# Designing a minibinder against a winged helix-turn-helix protein

The surface covered by the starting binder lay near the N-terminus of a winged helix-turn-helix domain-containing protein from Sphingobacteriales bacterium UPWRP_1. It consisted of a short loop and one face of the following helix, where nonpolar side chains sat beside charged ones.

Target sequence, possibly one domain of the protein: MAKTATGVILMDFMFRQCTPLSITEIADALATEGAAIDRRTIAAHVSSLCHDYPDRCSVQQCKHQYRRLPVKKYFFYPEIKKCPQT

Starting minibinder, 92 residues: HHHRIRVEEVSPRERERIFRRLLRRLRRSPWIMRQLRRYAESGGRDREAEEILALYFAPRASAYLGGRMSERDALRLGKWFAREAARAYLAQ

All structures and binding outcomes described here were predicted computationally, not measured. Each trial made one or more replacements in the binder and was compared with the incumbent, the best design up to that point.

## Trial 1: W31F

W31F ranked lower than the starting design. In helix 2 of the binder, W31 had packed against target V8, M11, D12 and F15, whereas the variant could not be placed on the target with confidence. Phenylalanine is aromatic but smaller than tryptophan and lacks its ring NH, so the patch may have needed the whole indole.

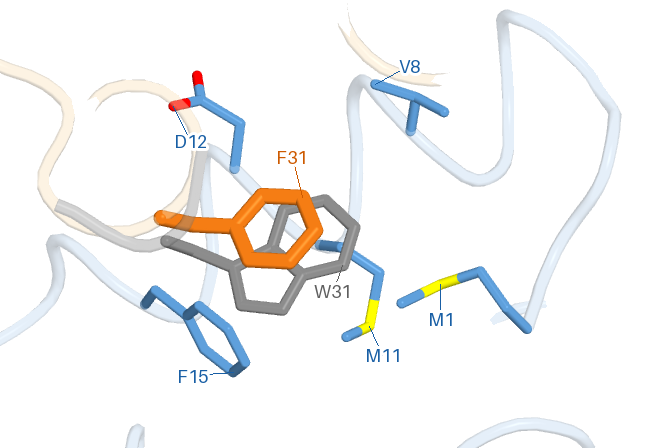
W31F beside target M1, V8, M11, D12 and F15, with the old side chain gray, the new one orange and target residues blue. Dashes in these pictures mark polar contacts in a single prediction; only those that persist from model to model count as bonds in the text.

## Trial 2: L55K

L55K was predicted to be severely damaging. L55, in binder helix 3, had rested on target K3, T4, A5 and V8, and no reliable binding geometry emerged without it. Lysine probably suited the site poorly because it put a positive charge near target K3 and against small nonpolar side chains.

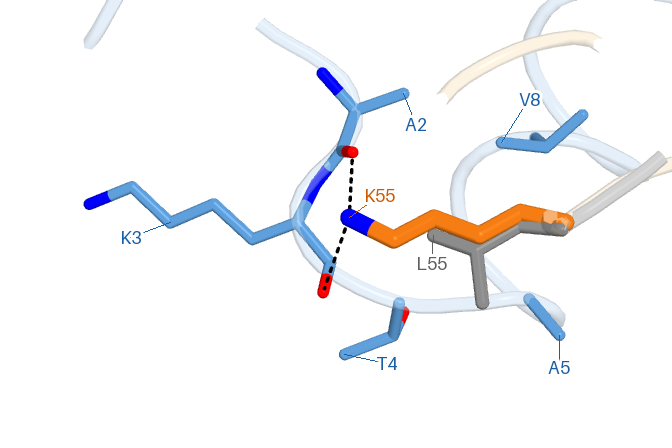
L55K with target A2, K3, T4, A5 and V8.

## Trial 3: I32M

I32M came out far behind in the prediction. The isoleucine, in binder helix 2, had packed against target D12, and the methionine variant had no dependable placement. Both residues are hydrophobic, which suggested that the compact, branched shape of isoleucine mattered too.

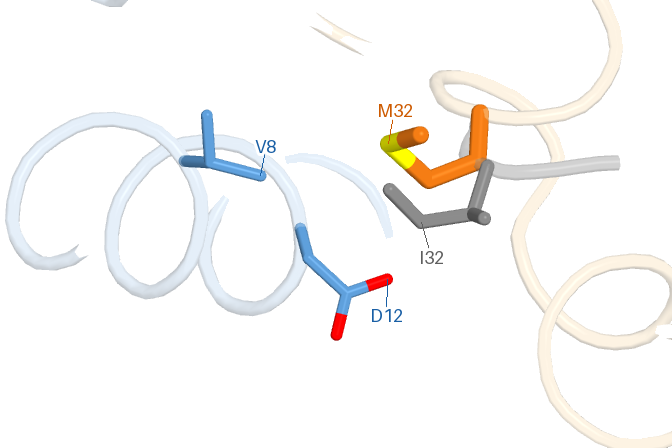
I32M with target V8 and D12.

## Trial 4: L55Y

L55Y ranked much lower than the incumbent. Leucine's fit against target K3, T4, A5 and V8 gave way to an uncertain complex. Tyrosine carries no charge, so the likely difficulty was a large, rigid ring with a polar tip in a space suited to leucine.

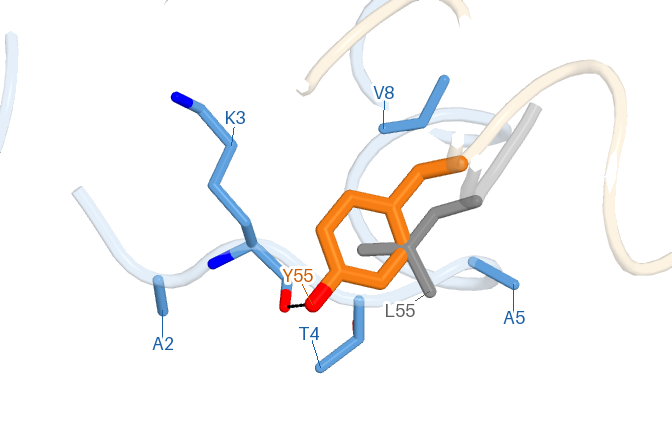
L55Y with target A2, K3, T4, A5 and V8.

## Trial 5: W31I+I32H

The pair W31I+I32H fell far behind in the prediction. Binder W31 had covered target V8, M11, D12 and F15, with I32 also against D12, but the variant's position was unresolved. One replacement removed a broad aromatic surface and the other introduced a polar ring; their effects could not be separated.

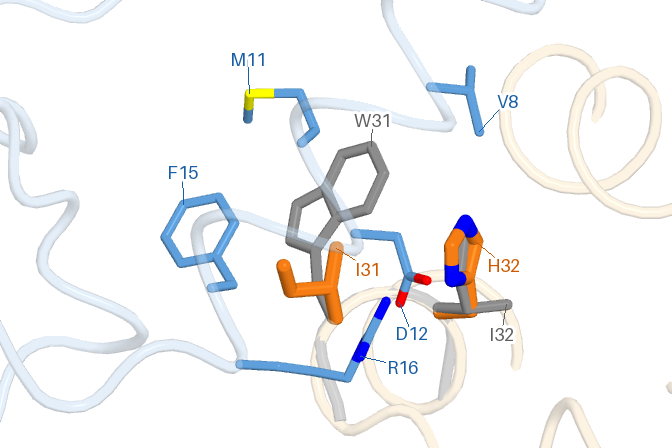
W31I+I32H laid onto the earlier design's pose, with target V8, M11, D12, F15 and R16.

## Trial 6: I32Y

I32Y was predicted to be highly damaging. The variant lacked a trustworthy pose, leaving no evident substitute for isoleucine's packing on target D12. Together with I32M, this suggested a snug position that accepted neither a longer chain nor a bulky ring.

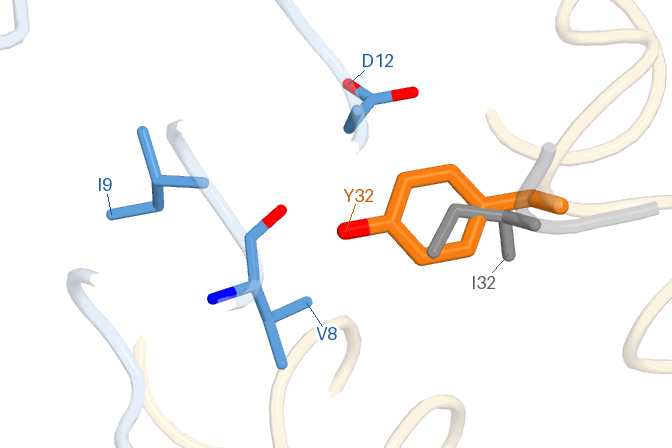
I32Y laid onto the earlier design's pose, with target V8, I9 and D12.

## Trial 7: L55Q

L55Q ranked lower, though the drop was smaller than with lysine or tyrosine. Where leucine had met target K3, T4, A5 and V8, glutamine gave no convincing arrangement. Being neutral and fairly close to leucine in size may have softened the loss, but its polar amide was probably a poor partner for the nonpolar groups here.

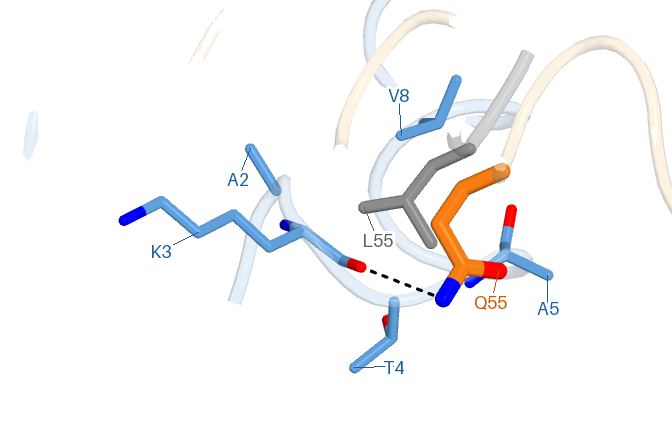
L55Q with target A2, K3, T4, A5 and V8.

## Trial 8: R34E

R34E came out ahead in the prediction. In binder helix 2, R34 had held a positive charge close to target R56. Glutamate formed a salt bridge with that arginine, packed against target E79 and hydrogen-bonded to its backbone. Turning repulsion into attraction plausibly outweighed the new proximity to the negative charge of E79. This variant became the incumbent.

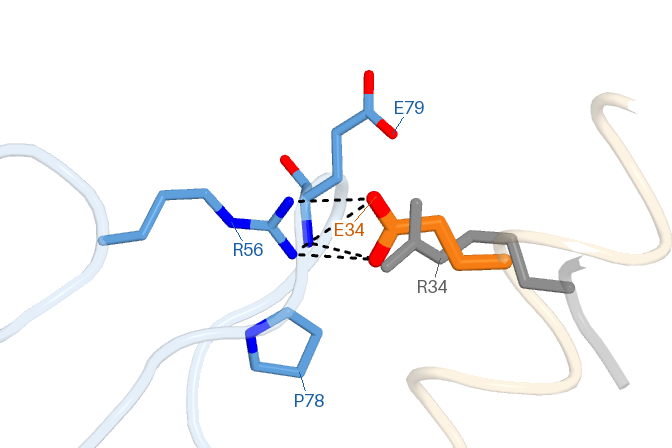
R34E with target R56, P78 and E79.

## Trial 9: Y56K

With Y56K, the design ranked far below the new incumbent. Y56, in binder helix 3, had only grazed target V8 and D12, yet the lysine variant could not be docked reliably. Such light contacts did not explain so large a loss. The ring may have supported the binder's own packing, or a charge may have been unwelcome beside V8.

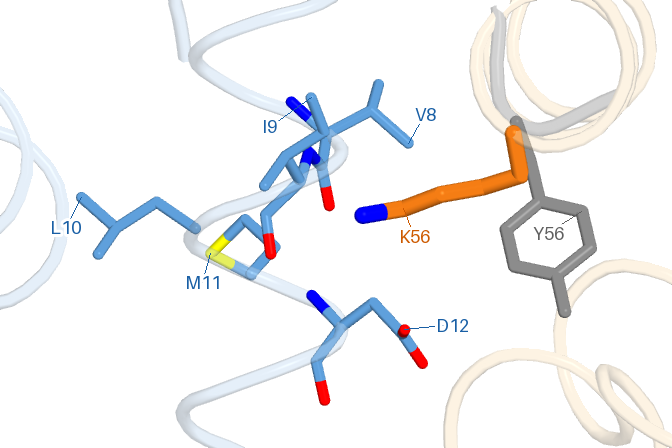
Y56K laid onto the earlier design's pose, with target V8, I9, L10, M11 and D12.

## Trial 10: Y56F

Y56F was predicted to be tolerated, with essentially no change in rank. Phenylalanine kept the light touch on target V8 but not on D12, which gained a salt bridge with binder R25. Set against Y56K, this implied that the ring mattered more than the hydroxyl. The incumbent retained Y56.

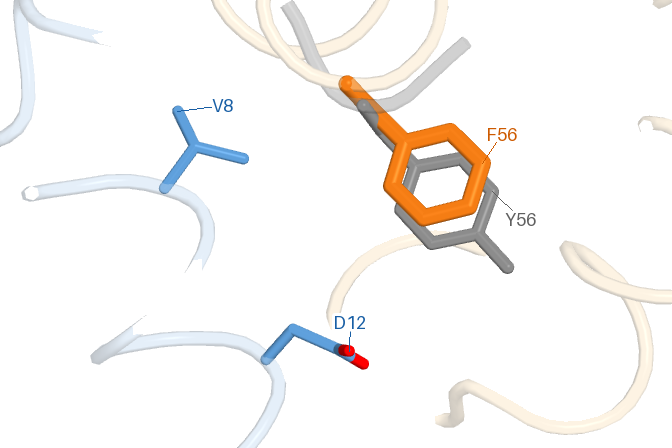
Y56F with target V8 and D12.

## Trial 11: R4L

R4L ranked about level with the incumbent. Neither arginine nor leucine at this binder loop position made lasting contact with the target, which probably explained why losing a charge mattered so little. The replacement was not kept.

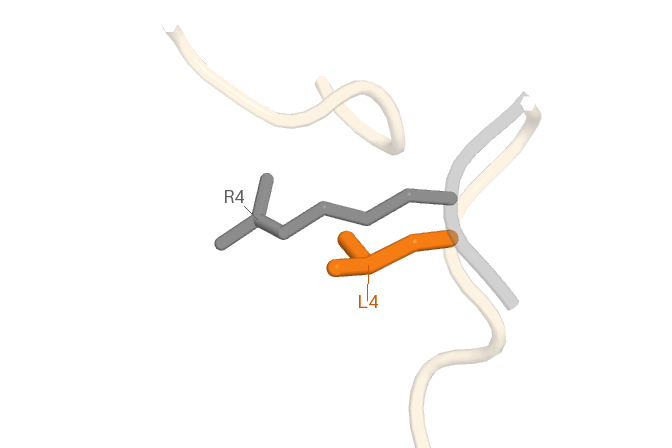
R4L, with no target residue close enough to be drawn.

## Trial 12: R38Q+L55S

R38Q+L55S was predicted to be very damaging. R38, in binder helix 2, had no persistent target contact, while L55 had packed on target K3, T4, A5 and V8. No firm pose was found for the variant. The earlier results at position 55 made small, polar serine the likelier cause, although neither replacement was tested alone.

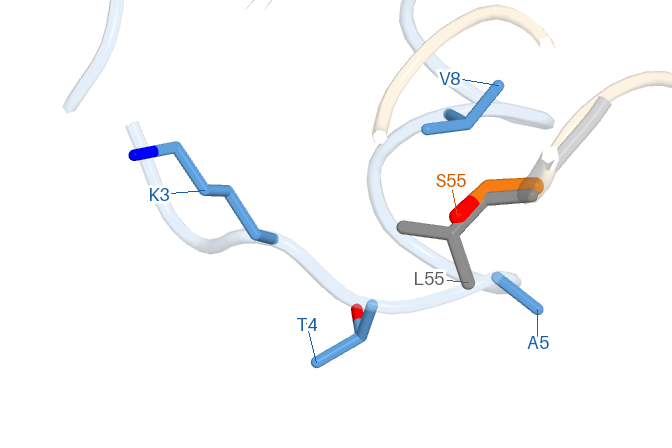
L55S laid onto the earlier design's pose, with target K3, T4, A5 and V8.

## Trial 13: E34R+R37A

E34R+R37A came out behind in the prediction. Restoring arginine at binder position 34 exchanged the salt bridge with target R56 for one with target E79, and the backbone hydrogen bond disappeared. Alanine removed the faint contact of binder R37 with E79. The binder also shifted, and its E51 no longer packed on target K3. The result agreed with the earlier preference for glutamate at position 34, but R37A may have contributed.

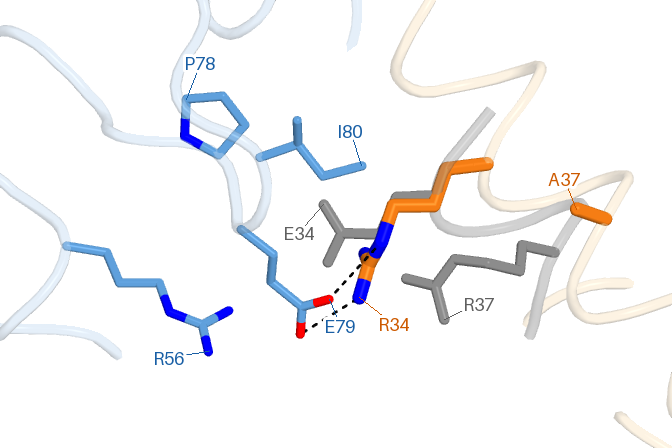
E34R+R37A with target R56, P78, E79 and I80.

## Trial 14: W31D+E51Q

W31D+E51Q ranked far lower. In the incumbent, W31 lay against target V8, M11 and F15, and E51 of helix 3 against target K3; the variant's placement was uncertain. Aspartate put a small negative group by a hydrophobic patch and near target D12, while glutamine removed a charge complementary to K3. Either could have hurt, though W31F had already shown position 31 to be sensitive.

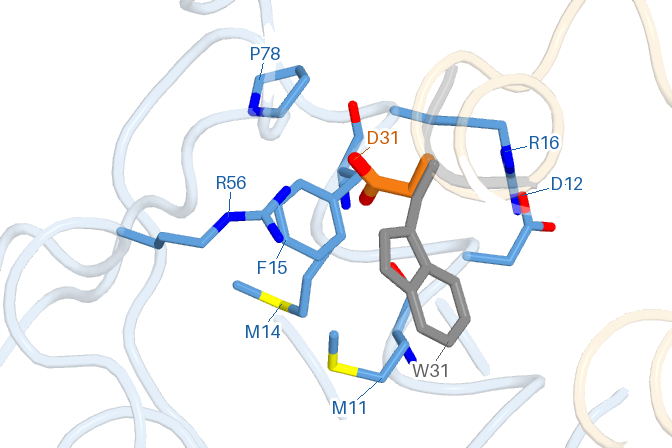
W31D laid onto the earlier design's pose, with target M11, D12, M14, F15, R16, R56 and P78.

## Trial 15: P59G+Y64R

P59G+Y64R was predicted to be advantageous. Neither of these helix 3 positions had made steady contact with the target. Afterwards G59 brushed target A5 and I9, while R64 still had no stable partner.

The larger changes occurred nearby. Binder Y56 now packed on target V8, and binder I52 ceased to. Binder R60 gave up a salt bridge with target D12, packed on target I9 and hydrogen-bonded to the backbone of target E33. Removing proline's rigid ring may have let the helix settle differently, but neither replacement could be credited alone. Both were carried into the new incumbent.

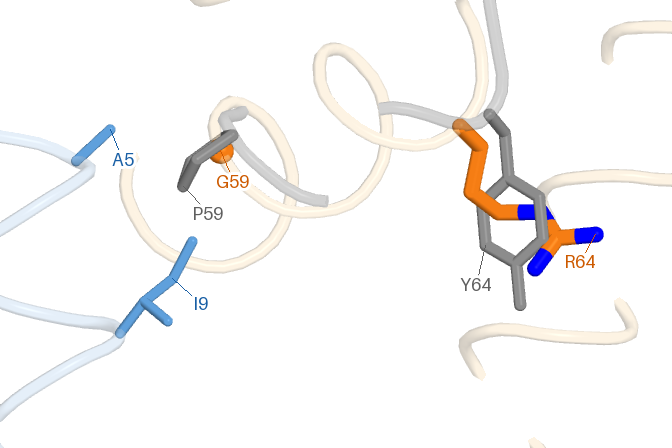
P59G+Y64R with target A5 and I9, the old binder laid onto the new pose.

## Trial 16: R60W

R60W ranked higher and became the incumbent. In binder helix 3, R60 had packed on target I9 and A35 and hydrogen-bonded to the backbone of E33, but it had also sat near the like charge of target R16. Tryptophan spread across target I9, E33, G34 and A35. Broader packing and relief from repulsion probably more than repaid the loss of the hydrogen bond and of packing between binder Y56 and target D12.

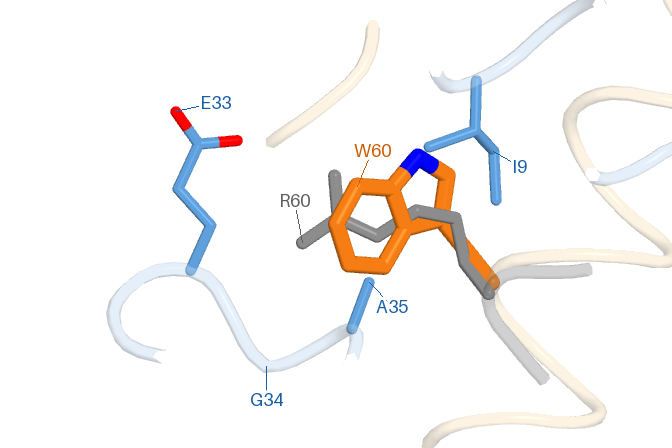
R60W with target I9, E33, G34 and A35.

## Trial 17: R21E

R21E came out roughly even in the prediction and was not adopted. Position 21, in binder helix 1, had no consistent target contact with either residue. Unlike the charge reversal at position 34, this one apparently had no partner to act on.

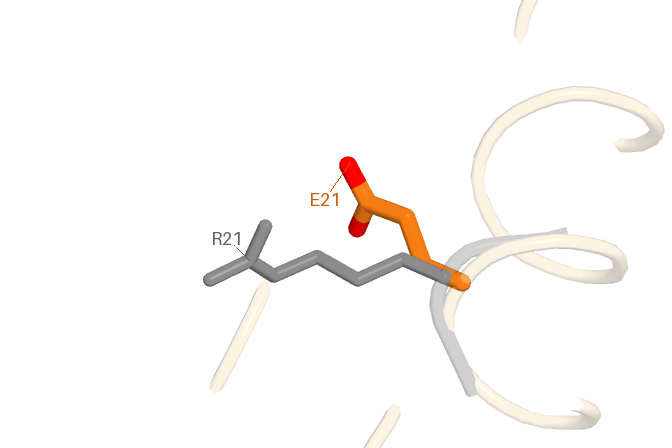
R21E, with no target residue close enough to be drawn.

## Trial 18: E14L+E84R

E14L+E84R was predicted to be tolerated, leaving the rank about the same and the incumbent in place. Position 14 in binder helix 1 and position 84 in helix 4 lacked steady target contacts before and after, consistent with the neutral outcome.

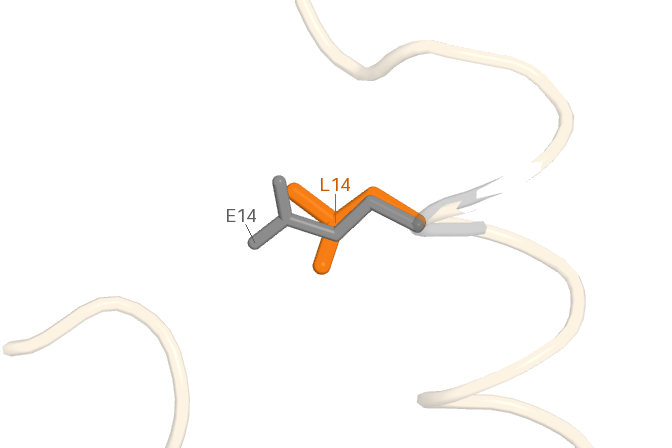
E14L, with no target residue close enough to be drawn.

## The final design and what the target wanted

The best design carried R34E+P59G+R60W+Y64R. It ranked far higher than the starting design, and its interface was predicted with confidence.

Final sequence: HHHRIRVEEVSPRERERIFRRLLRRLRRSPWIMEQLRRYAESGGRDREAEEILALYFAGWASARLGGRMSERDALRLGKWFAREAARAYLAQ

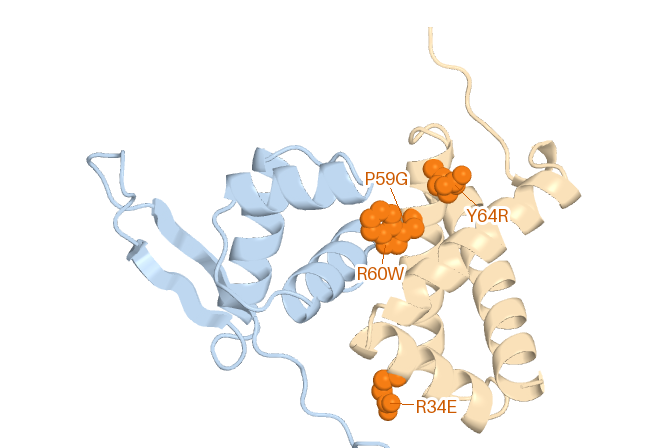
The final complex, with the target pale blue, the binder pale orange and side chains differing from the start as orange spheres.

The predictions favored well-fitted hydrophobic side chains along the target's N-terminal loop and helix. Binder position 31 called for tryptophan over target V8, M11, D12 and F15, position 32 for compact isoleucine against D12, and position 55 for leucine on K3, T4, A5 and V8. Position 56, beside target V8, accepted either aromatic ring tested. Tryptophan at position 60 extended the packing to target I9, E33, G34 and A35 in a binder that already carried G59 and R64.

Polar residues bordered this core. In the final model, binder S29 hydrogen-bonded to target D12, binder E51 packed on target K3, and binder R25 made a salt bridge and a backbone hydrogen bond with target E33, although none was tested alone. Glutamate was favored over arginine at binder position 34, but its salt bridge with target R56 was not among the final design's main contacts.

The predictions argued against shrinking W31, lengthening or enlarging I32, putting polar, charged or bulky residues in place of L55, and putting lysine at position 56. They also suggested keeping positive charges away from target R16 and R56. The replacements tried at binder positions 4, 14, 21 and 84, which had no steady hold on the target, offered no predicted gain.